The target is a DUF5666 domain-containing protein from Trebonia sp.

Target sequence: TGPGRGQAIRLEMGGKVTAVSATSITVAGPDHQVTAVVTSATKVSGRVSGIRGVKTGDLVSVQATGTGGELTATAIQDPASLP

Starting antibody Fv, numbered sequentially along each chain: VH: EVQLQQSGPELVKPGASVKMSCKASGYTFDLIQMHWVKQKPGQGLEWIGYILTGLGRTKYNEKFKGKATLTSDKSSSTAYMELSSLTSEDSAVYYCARGFFMAYWGQGTLVTVSA VL: DIVMTQSPATLSVTPGDRVSLSCRASQSIEGYLHWYRQKSHESPRLLIKYASSLESGIPSRFSGSGSGSDFTLSINSVEPEDVGVYYCQNRYTGIITFGSGTKLEIK

Backbone model:
């Protein structure tokens, strides 16, 4: 189930990075797993400054938006839990 | 700025039920957790559960299954908690807290159960 | 359930003191620990995510450390506005538990 037609949804989630590439991130929280598209507009912050610095195993927070079930990451905060 | 407004205090009799509300700012449909937390006077924090407000999916602390029921109304951006079969042990302040990291908290709803 | 044990229960300090508050989990929770402060007559406020990540808007005198089962919140130089009760929160399994709190007060 999702929002009405054309309406974007917002998601906020924290957890462990289980997969990451230049264009995608998957984060597993205690109850749910989310995969989101990573774009040049995605803000990556913390002790890393780009998606290349985000590694599997990192504990992160992710904010994403989407329409029709596809999520795009708008922000990823990666505090240096894995320096 | 995200704000959470909770319903006012409740004075209720043992055995009754009470339903309280937590209204989030805005009307945005979302997949953001709304948590509920109990704090008895002079005591610590006890997690009750959460609801994913956009989907209505819930997760409960086992201790509160059968005691608390979490619901939400997407059109008004309001989450609800109903406490049933009240006893003096249910007298507490009840907070809603929004987000996976519980970064935004309501002001609390005082429930007093008095014979 | 994972039990979170905080010590000391009460800590009386002078402004400018460096303080450390302990939180111990009954089993490893890796880095899934968060810290909150609750001032008198207020709602709790998130201070630290994932044991060591300072939340936006929180003064840099606050820091957190630890992993596994032993965690510490430190305040490098206590200020009067830091009075309150500090709670650690376990987030390892999706069932959330809080510690019993450490009350920080000014002498």
């Amino acid at each position: 189930t999702g929002p009405g037609r054309g309406q974007a949804i917002r998601l906020e989630m924290g957890g462990k990075v289980t997969a990451v590439s230049a264009t995608s991130i998957t984060v597993a929280g205690p109850d749910h797993q989310v995969t989101a598209v990573v774009t040049s507009a995605t803000k990556v912050s913390g002790r890393v400054s780009g998606i290349r610095g985000v590694k599997t195993g990192d504990l992160v927070s992710v904010q994403a938006t989407g329409t029709g079930g596809e999520l795009t990451a708008t922000a990823i905060q990666d505090p240096a839990s894995l320096p | 700025e995200v704000q959470l407004q909770q319903s006012g205090p409740e004075l209720v009799k043992p055995g009754a039920s009470v339903k309280m509300s937590c209204k989030a700012s805005g009307y945005t449909f979302d997949l953001i957790q709304m948590h509920w937390v109990k704090q008895k006077p002079g005591q610590g924090l006890e997690w009750i559960g959460y609801i994913l407000t956009g989907l209505g999916r819930t997760k409960y602390n086992e201790k509160f299954k059968g005691k608390a029921t979490l619901t939400s109304d997407k059109s008004s951006s309001t989450a609800y908690m109903e406490l049933s079969s009240l006893t003096s042990e249910d007298s507490a302040v009840y907070y809603c807290a929004r987000g996976f990291f519980m970064a935004y908290w309501g002001q609390g709803t005082l429930v007093t159960v008095s014979a | 359930d994972i039990v979170m044990t905080q010590s000391p229960a009460t800590l009386s300090v002078t402004p400018g003191d460096r303080v450390s508050l302990s939180c111990r989990a009954s089993q490893s929770i890796e880095g899934y620990l968060h810290w909150y402060r609750q001032k008198s007559h207020e709602s709790p406020r998130l201070l630290i995510k994932y044991a060591s990540s300072l939340e936006s808007g929180i003064p840099s005198r606050f820091s957190g450390s630890g992993s596994g089962s032993d965690f510490t919140l430190s305040i490098n130089s206590v200020e009067p506005e830091d009075v309150g009760v500090y709670y650690c929160q376990n987030r390892y399994t999706g069932i959330i538990t809080f510690g019993s709190g450490t009350k920080l007060e000014i002498k």

All structures and effects on binding described here are computational predictions, not measurements.

Step 1. Light-chain Tyr32, in CDR-L1, rests against target Leu59. What is the predicted verdict on Tyr32 to Lys?

Result: Very unfavourable, with much weaker predicted binding. No reliable pose emerges, and the starting antibody remains the working design. A flexible, charged side chain is probably a poor substitute for an aromatic ring beside leucine.

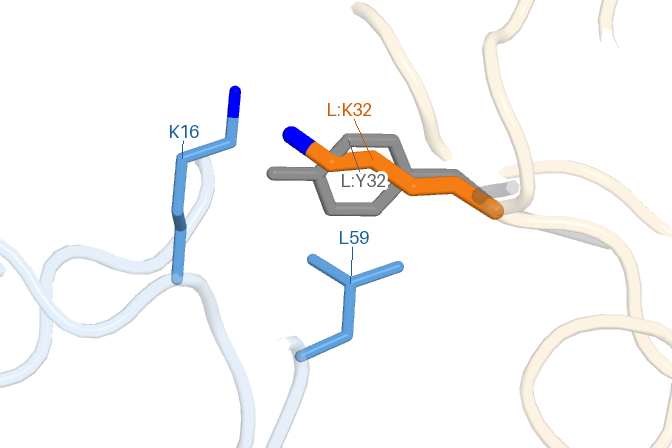
Light-chain Tyr32 to Lys, laid onto the earlier pose near target Lys16 and Leu59, with the old side chain gray, the new one orange and target residues blue. Only one of the repeated predictions is pictured each time, with dashes for its possible hydrogen bonds; only those that persist from model to model count as bonds in the text.

Step 2. Heavy-chain Thr28, in CDR-H1, has no steady contact with the target. Would changing Thr28 to Gln improve predicted binding?

Result: No, it is a lateral change and is not kept. Glutamine finds no lasting partner either, which may explain why the swap matters so little.

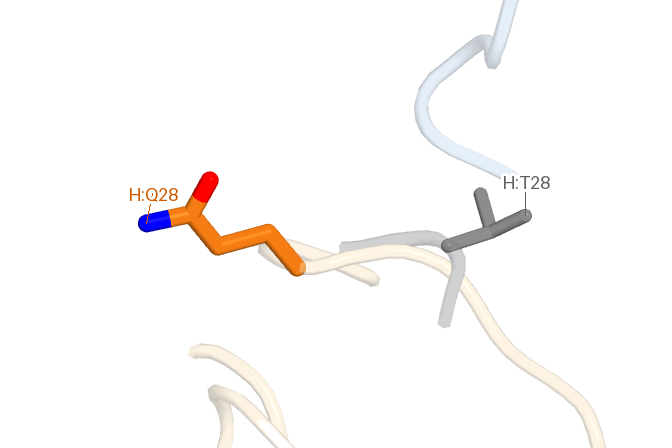
Heavy-chain Thr28 to Gln, with the old binder laid onto the new pose and no target residue close enough to draw.

Step 3. Light-chain Gly31, in CDR-L1, just grazes target Leu59. After Gly31 to Asp, how well is the antibody expected to bind?

Result: Probably far less well than before, so the mutation is dropped. The complex cannot be placed with confidence. Aspartate may bring unwelcome bulk and charge next to leucine, or the loop may need glycine's backbone freedom.

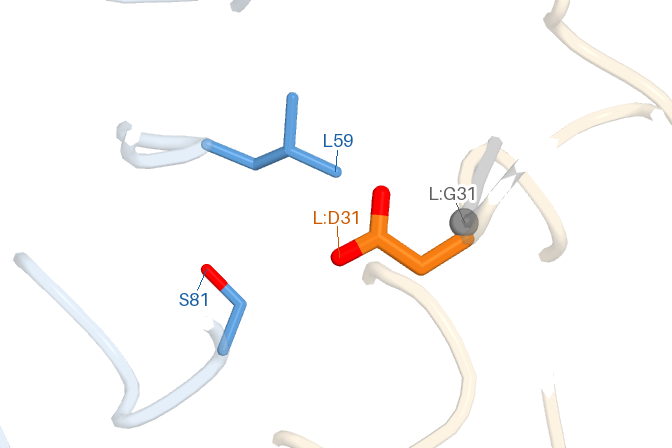
Light-chain Gly31 to Asp, laid onto the earlier pose near target Leu59 and Ser81.

Step 4. Heavy-chain Gly99, in CDR-H3, lightly touches target Glu12. What is the computed verdict on Gly99 to Leu?

Result: Strongly unfavourable, and glycine stays. Predicted binding falls sharply, with no dependable pose. There may be no room for a large hydrophobic side chain so close to the target's acidic residue.

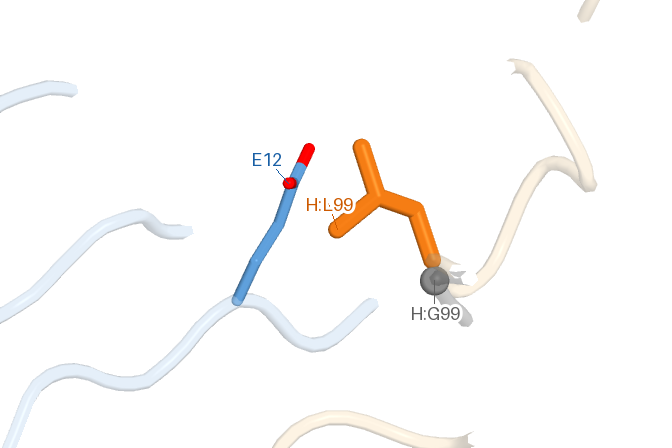
Heavy-chain Gly99 to Leu, shown with target Glu12.

Step 5. Heavy-chain Ala103, in CDR-H3, makes no steady target contact. Would the Ala103 to Gln variant be predicted to outperform the working design?

Result: Yes, an improvement, and it becomes the working design. Gln103 hydrogen-bonds to target Glu12, while heavy-chain Tyr50 stops packing against target Asp31. The gain plausibly comes from a longer side chain whose amide can donate a hydrogen bond to a carboxylate that alanine cannot reach.

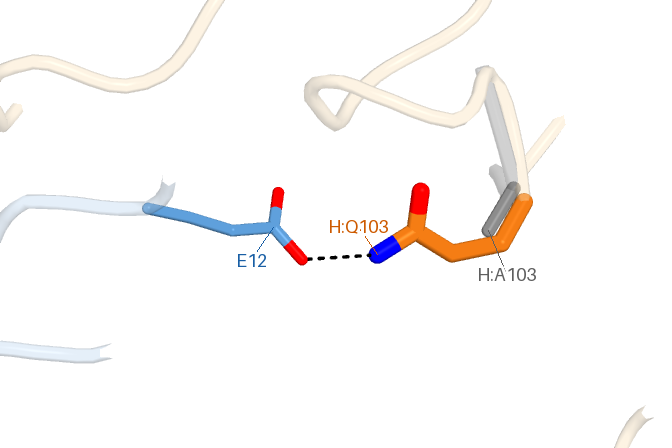
Heavy-chain Ala103 to Gln, shown with target Glu12.

Step 6. In the working design, heavy-chain Tyr27 of CDR-H1 lies against target Arg10. How well should the antibody bind after Tyr27 to Val?

Result: Probably less well than before, so tyrosine is retained. Val27 has no steady contact with the target. An aromatic ring offers arginine a broad face to lie on, which the short, branched valine presumably cannot supply.

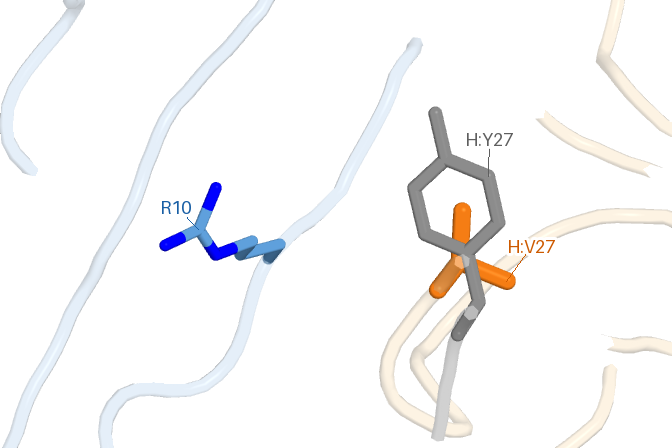
Heavy-chain Tyr27 to Val, shown with target Arg10.

Step 7. Heavy-chain Phe101, in CDR-H3, packs against target Ser61. What do the predictions make of Phe101 to Gly?

Result: It is very unfavourable, with modelled binding far weaker, and it is discarded. No trustworthy pose remains. Removing the ring likely leaves a gap over the target's strands, and glycine may also loosen the loop.

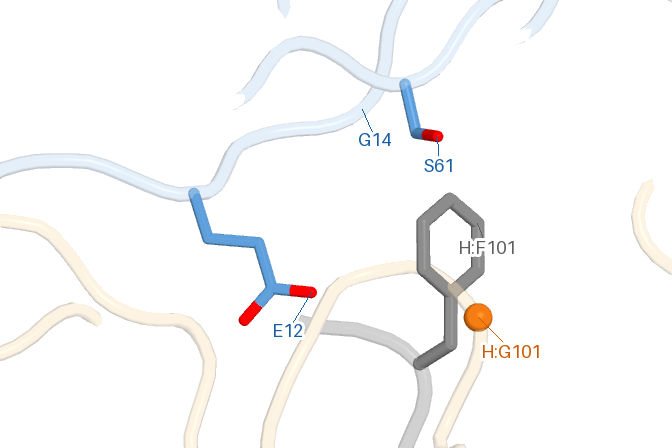
Heavy-chain Phe101 to Gly, shown with target Glu12, Gly14 and Ser61.

Step 8. Heavy-chain Tyr50, in CDR-H2, hydrogen-bonds to Asp31 in a target loop. Would adopting Tyr50 to Ser strengthen predicted binding?

Result: No, it is a large setback and is not adopted. Ser50 loses steady contact and the pose shifts. Heavy-chain Asp30 trades its packing on target Arg10 for a backbone-to-backbone hydrogen bond, while heavy-chain Lys59 and Phe100 stop packing on target Asp31 and Met13, respectively. Serine still has a hydroxyl, but apparently holds it too far from the aspartate.

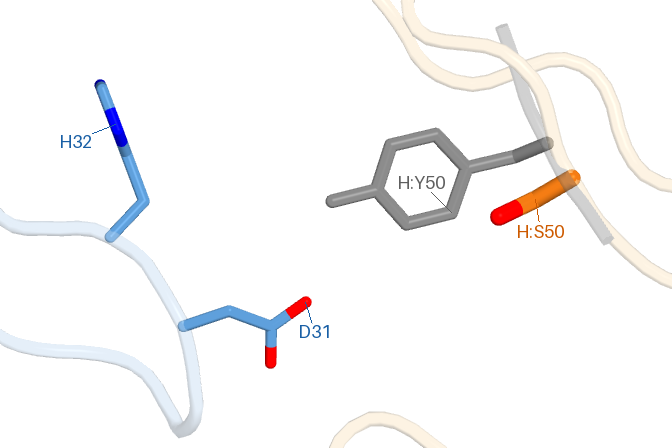
Heavy-chain Tyr50 to Ser, shown with target Asp31 and His32.

Step 9. Heavy-chain Asp30, in CDR-H1, packs against target Arg10 and forms a salt bridge with it. After Asp30 to Met, how well is the antibody expected to bind?

Result: Probably less well than before, and aspartate stays. Met30 makes no lasting contact, and the antibody settles into a different pose. A long, nonpolar side chain may fit poorly here, so the lost charge need not be the cause.

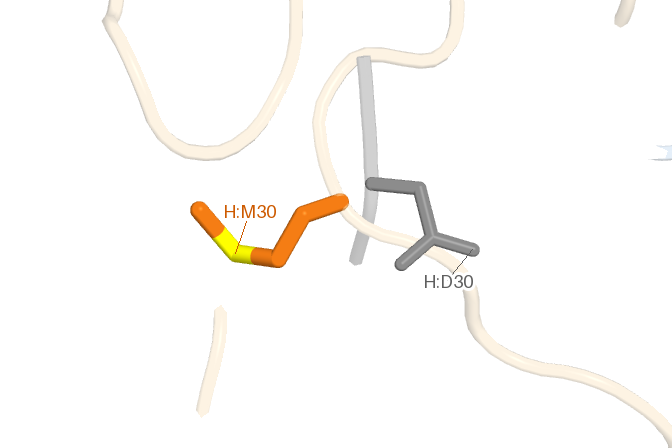
Heavy-chain Asp30 to Met, with the old binder laid onto the new pose and no target residue close enough to draw.

Step 10. Heavy-chain Phe100, in CDR-H3, covers target Glu12, Met13, Gly14 and Pro30, and its backbone hydrogen-bonds to Glu12. What is the predicted verdict on Phe100 to Asn?

Result: Highly unfavourable, with far weaker computed binding, so it is rejected. Asn100 keeps the backbone hydrogen bond but none of the packing. Heavy-chain Asp30 also swaps its packing on target Arg10 for a hydrogen bond to that residue's backbone. A small amide probably cannot cover the patch as a flat ring does.

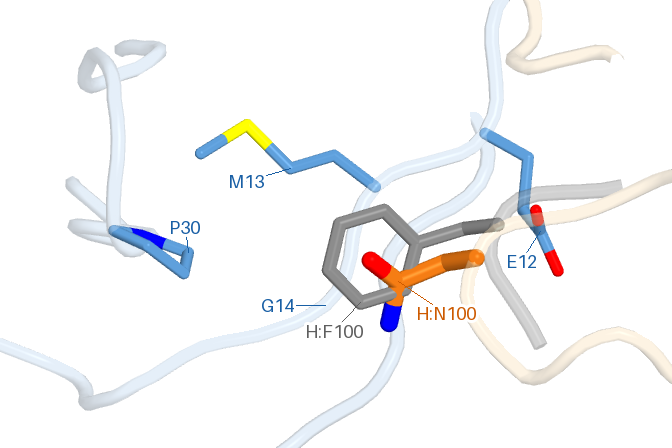
Heavy-chain Phe100 to Asn, shown with target Glu12, Met13, Gly14 and Pro30.

Step 11. Heavy-chain Ile32, in CDR-H1, only brushes target Arg10 and Glu12. Would the Ile32 to Asn variant be expected to beat the working design?

Result: No, it is a major setback, and isoleucine remains. Asn32 brushes the same residues and target Leu11. However, heavy-chain Leu31 loses its backbone-to-backbone hydrogen bond with target Arg10, and heavy-chain Phe100 loses its backbone bond to Glu12. Despite its light contact, isoleucine may help hold both loops in position along this target strand.

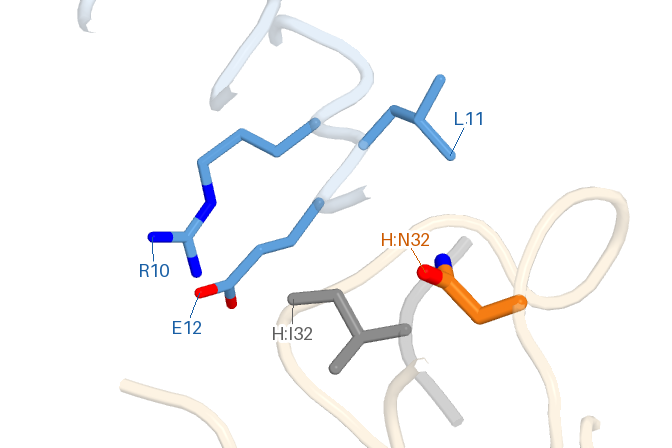
Heavy-chain Ile32 to Asn, shown with target Arg10, Leu11 and Glu12.

Step 12. Heavy-chain Phe100 still spans target Glu12 to Gly14 and reaches Pro30. How well should the antibody bind after Phe100 to Leu?

Result: Probably much less well than before, and the mutation is set aside. Leu100 preserves the backbone hydrogen bond and the packing along the strand, but touches target Ser61 instead of Pro30. Heavy-chain Gln103 also loses its bond to Glu12. Hydrophobicity alone seems insufficient, and the ring's shape and reach toward proline may be what counts.

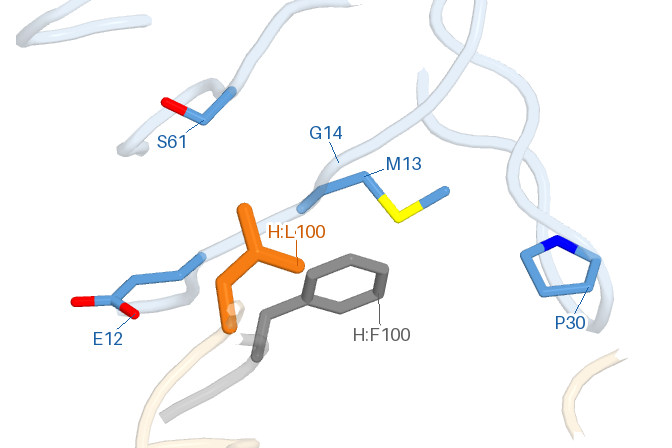
Heavy-chain Phe100 to Leu, shown with target Glu12, Met13, Gly14, Pro30 and Ser61.

Step 13. With heavy-chain Phe100 lying on that same strand and on target Pro30, what is the computed verdict on Phe100 to Gln?

Result: Very unfavourable, with much weaker predicted binding, so phenylalanine stays. Gln100 packs only on target Gly14 and hydrogen-bonds to its backbone. The bond to Glu12 disappears, as does the packing of heavy-chain Asp30 on target Arg10. Like asparagine and leucine, glutamine misses Pro30, which supports the idea that this site needs a ring.

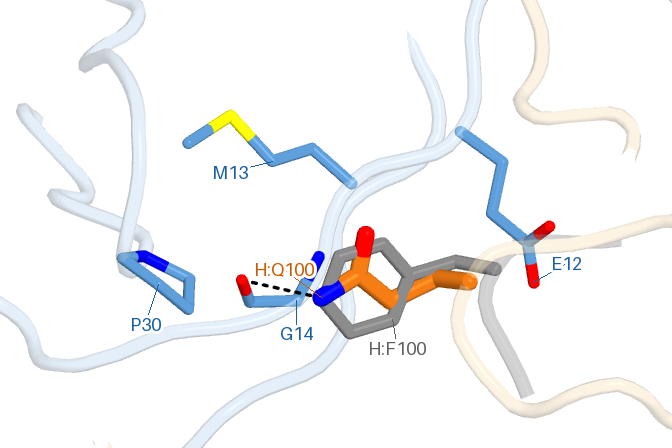
Heavy-chain Phe100 to Gln, shown with target Glu12, Met13, Gly14 and Pro30.

Step 14. Heavy-chain Arg57, in CDR-H2, makes glancing contact with target His32. Would switching Arg57 to Val improve predicted binding?

Result: No, it is a sideways move and is not carried forward. Val57 has no steady target contact, suggesting that the arginine's touch contributes little.

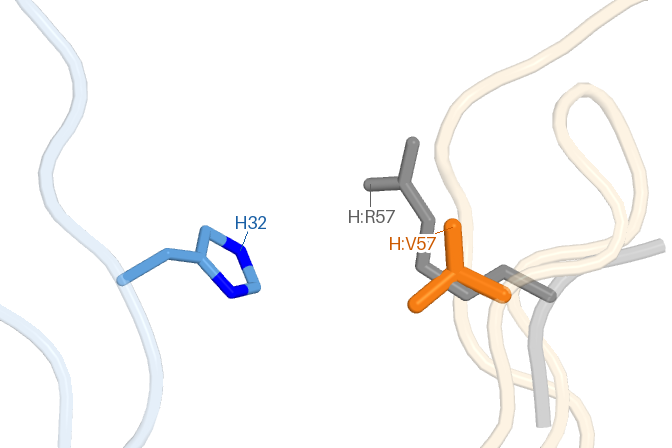
Heavy-chain Arg57 to Val, shown with target His32.

Step 15. Heavy-chain Asp30 still has its packing and salt bridge with target Arg10. After Asp30 to Ser, how well is the antibody expected to bind?

Result: Probably about as well as before, and the working design stands. Ser30 only skims Arg10, so the salt bridge appears dispensable. Set beside methionine, this suggests that being small and polar matters more here than being charged.

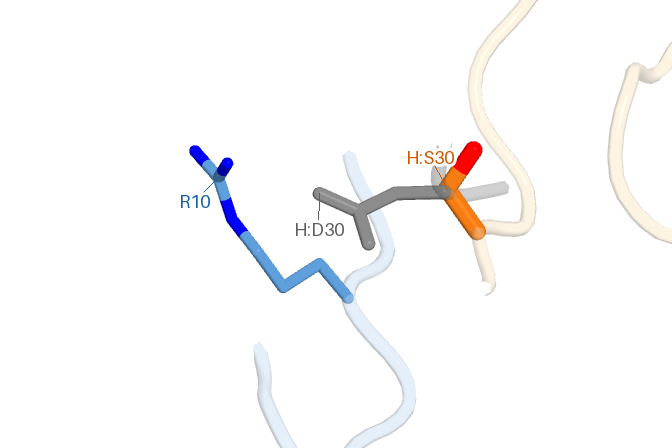
Heavy-chain Asp30 to Ser, shown with target Arg10.

Step 16. Light-chain Tyr32 continues to rest on target Leu59. What is the predicted verdict on Tyr32 to Trp?

Result: Favourable. Predicted binding improves, and the mutation joins heavy-chain Gln103 in the working design. Trp32 keeps the Leu59 contact and extends to target Gly15 and Pro30. Heavy-chain Ile32 now packs on target Glu12, although Gln103 loses its hydrogen bond there. The larger ring system likely covers more of a mostly nonpolar patch, which also fits lysine's poor showing.

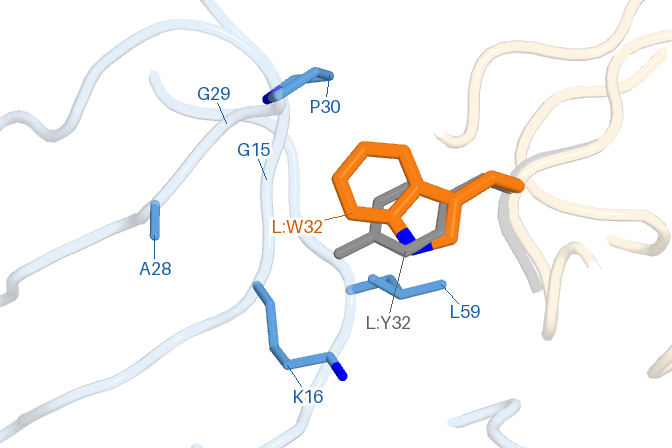
Light-chain Tyr32 to Trp, shown with target Gly15, Lys16, Ala28, Gly29, Pro30 and Leu59.

Step 17. Heavy-chain Gly99 sits in marginal contact with target Glu12. Would the Gly99 to Phe variant be predicted to improve on the working design?

Result: No, it is a severe setback and is dropped. As with leucine, no convincing pose is found. Both substitutions suggest that the site lacks space for bulk, or that CDR-H3 depends on glycine's flexibility.

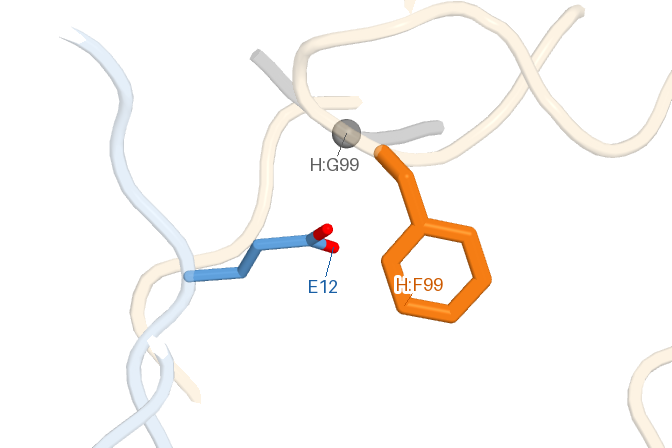
Heavy-chain Gly99 to Phe, shown with target Glu12.

Step 18. Light-chain Ser52, in CDR-L2, has no steady target contact. How well should the antibody bind after Ser52 to Ile?

Result: Probably about as well as before, so serine is kept. Ile52 does pack against target Ala80, but this small contact near the end of the target chain seems to add little.

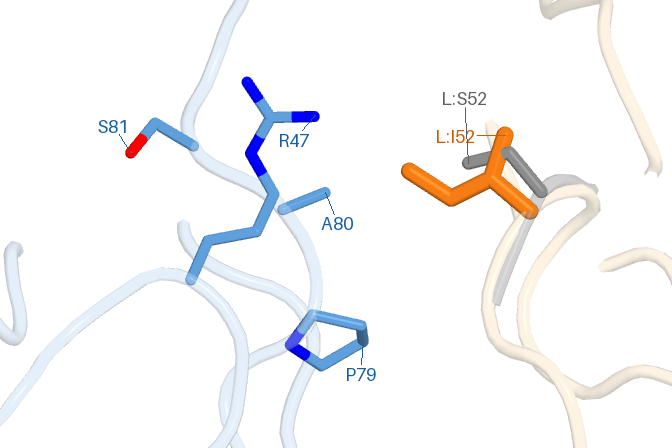
Light-chain Ser52 to Ile, shown with target Arg47, Pro79, Ala80 and Ser81.

The best design overall carries heavy-chain Ala103 to Gln and light-chain Tyr32 to Trp. It has a confidently modelled interface and is predicted to bind far better than the starting antibody.

Final sequence: VH: EVQLQQSGPELVKPGASVKMSCKASGYTFDLIQMHWVKQKPGQGLEWIGYILTGLGRTKYNEKFKGKATLTSDKSSSTAYMELSSLTSEDSAVYYCARGFFMQYWGQGTLVTVSA VL: DIVMTQSPATLSVTPGDRVSLSCRASQSIEGWLHWYRQKSHESPRLLIKYASSLESGIPSRFSGSGSGSDFTLSINSVEPEDVGVYYCQNRYTGIITFGSGTKLEIK

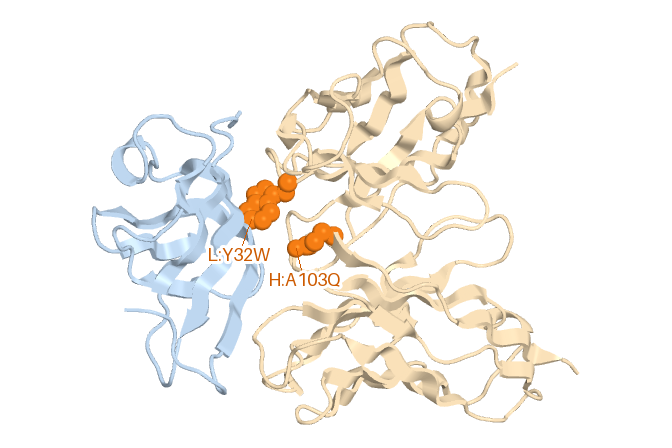
The final complex, with the target pale blue, the binder pale orange and the side chains that differ from the start as orange spheres.

Against this target, the predictions favour aromatic side chains over the glycine-rich surface from Met13 to Gly15 and the neighbouring Pro30, Leu59 and Ser61. Heavy-chain Phe100, heavy-chain Phe101 and light-chain Trp32 provide that cover. Along target Ile9 to Glu12, the predictions favour backbone hydrogen bonds from heavy-chain Leu31 and Phe100, supported by a hydrophobic heavy-chain Ile32. Target Arg10 is best met by heavy-chain Tyr27 and a small polar residue at heavy-chain position 30. Glutamine is preferred to alanine at heavy-chain position 103, although its bond to Glu12 is absent from the final model.

Target Asp31 calls for the long reach of heavy-chain Tyr50, and also forms a salt bridge with heavy-chain Lys59. On the light chain, Glu30 pairs with target Lys16, framework Lys49 bonds to Gln77, Tyr50 bonds to the backbone of Gly15 and Val60, and Ser53 rests on Pro79. Apart from heavy-chain Tyr50, these residues were never varied, so their importance is untested.

The predictions argue against replacing the interface rings with smaller or non-aromatic side chains, putting bulk at heavy-chain Gly99, or putting aspartate at light-chain Gly31. The mutations tried at heavy-chain positions 28 and 57 and light-chain position 52 make little predicted difference.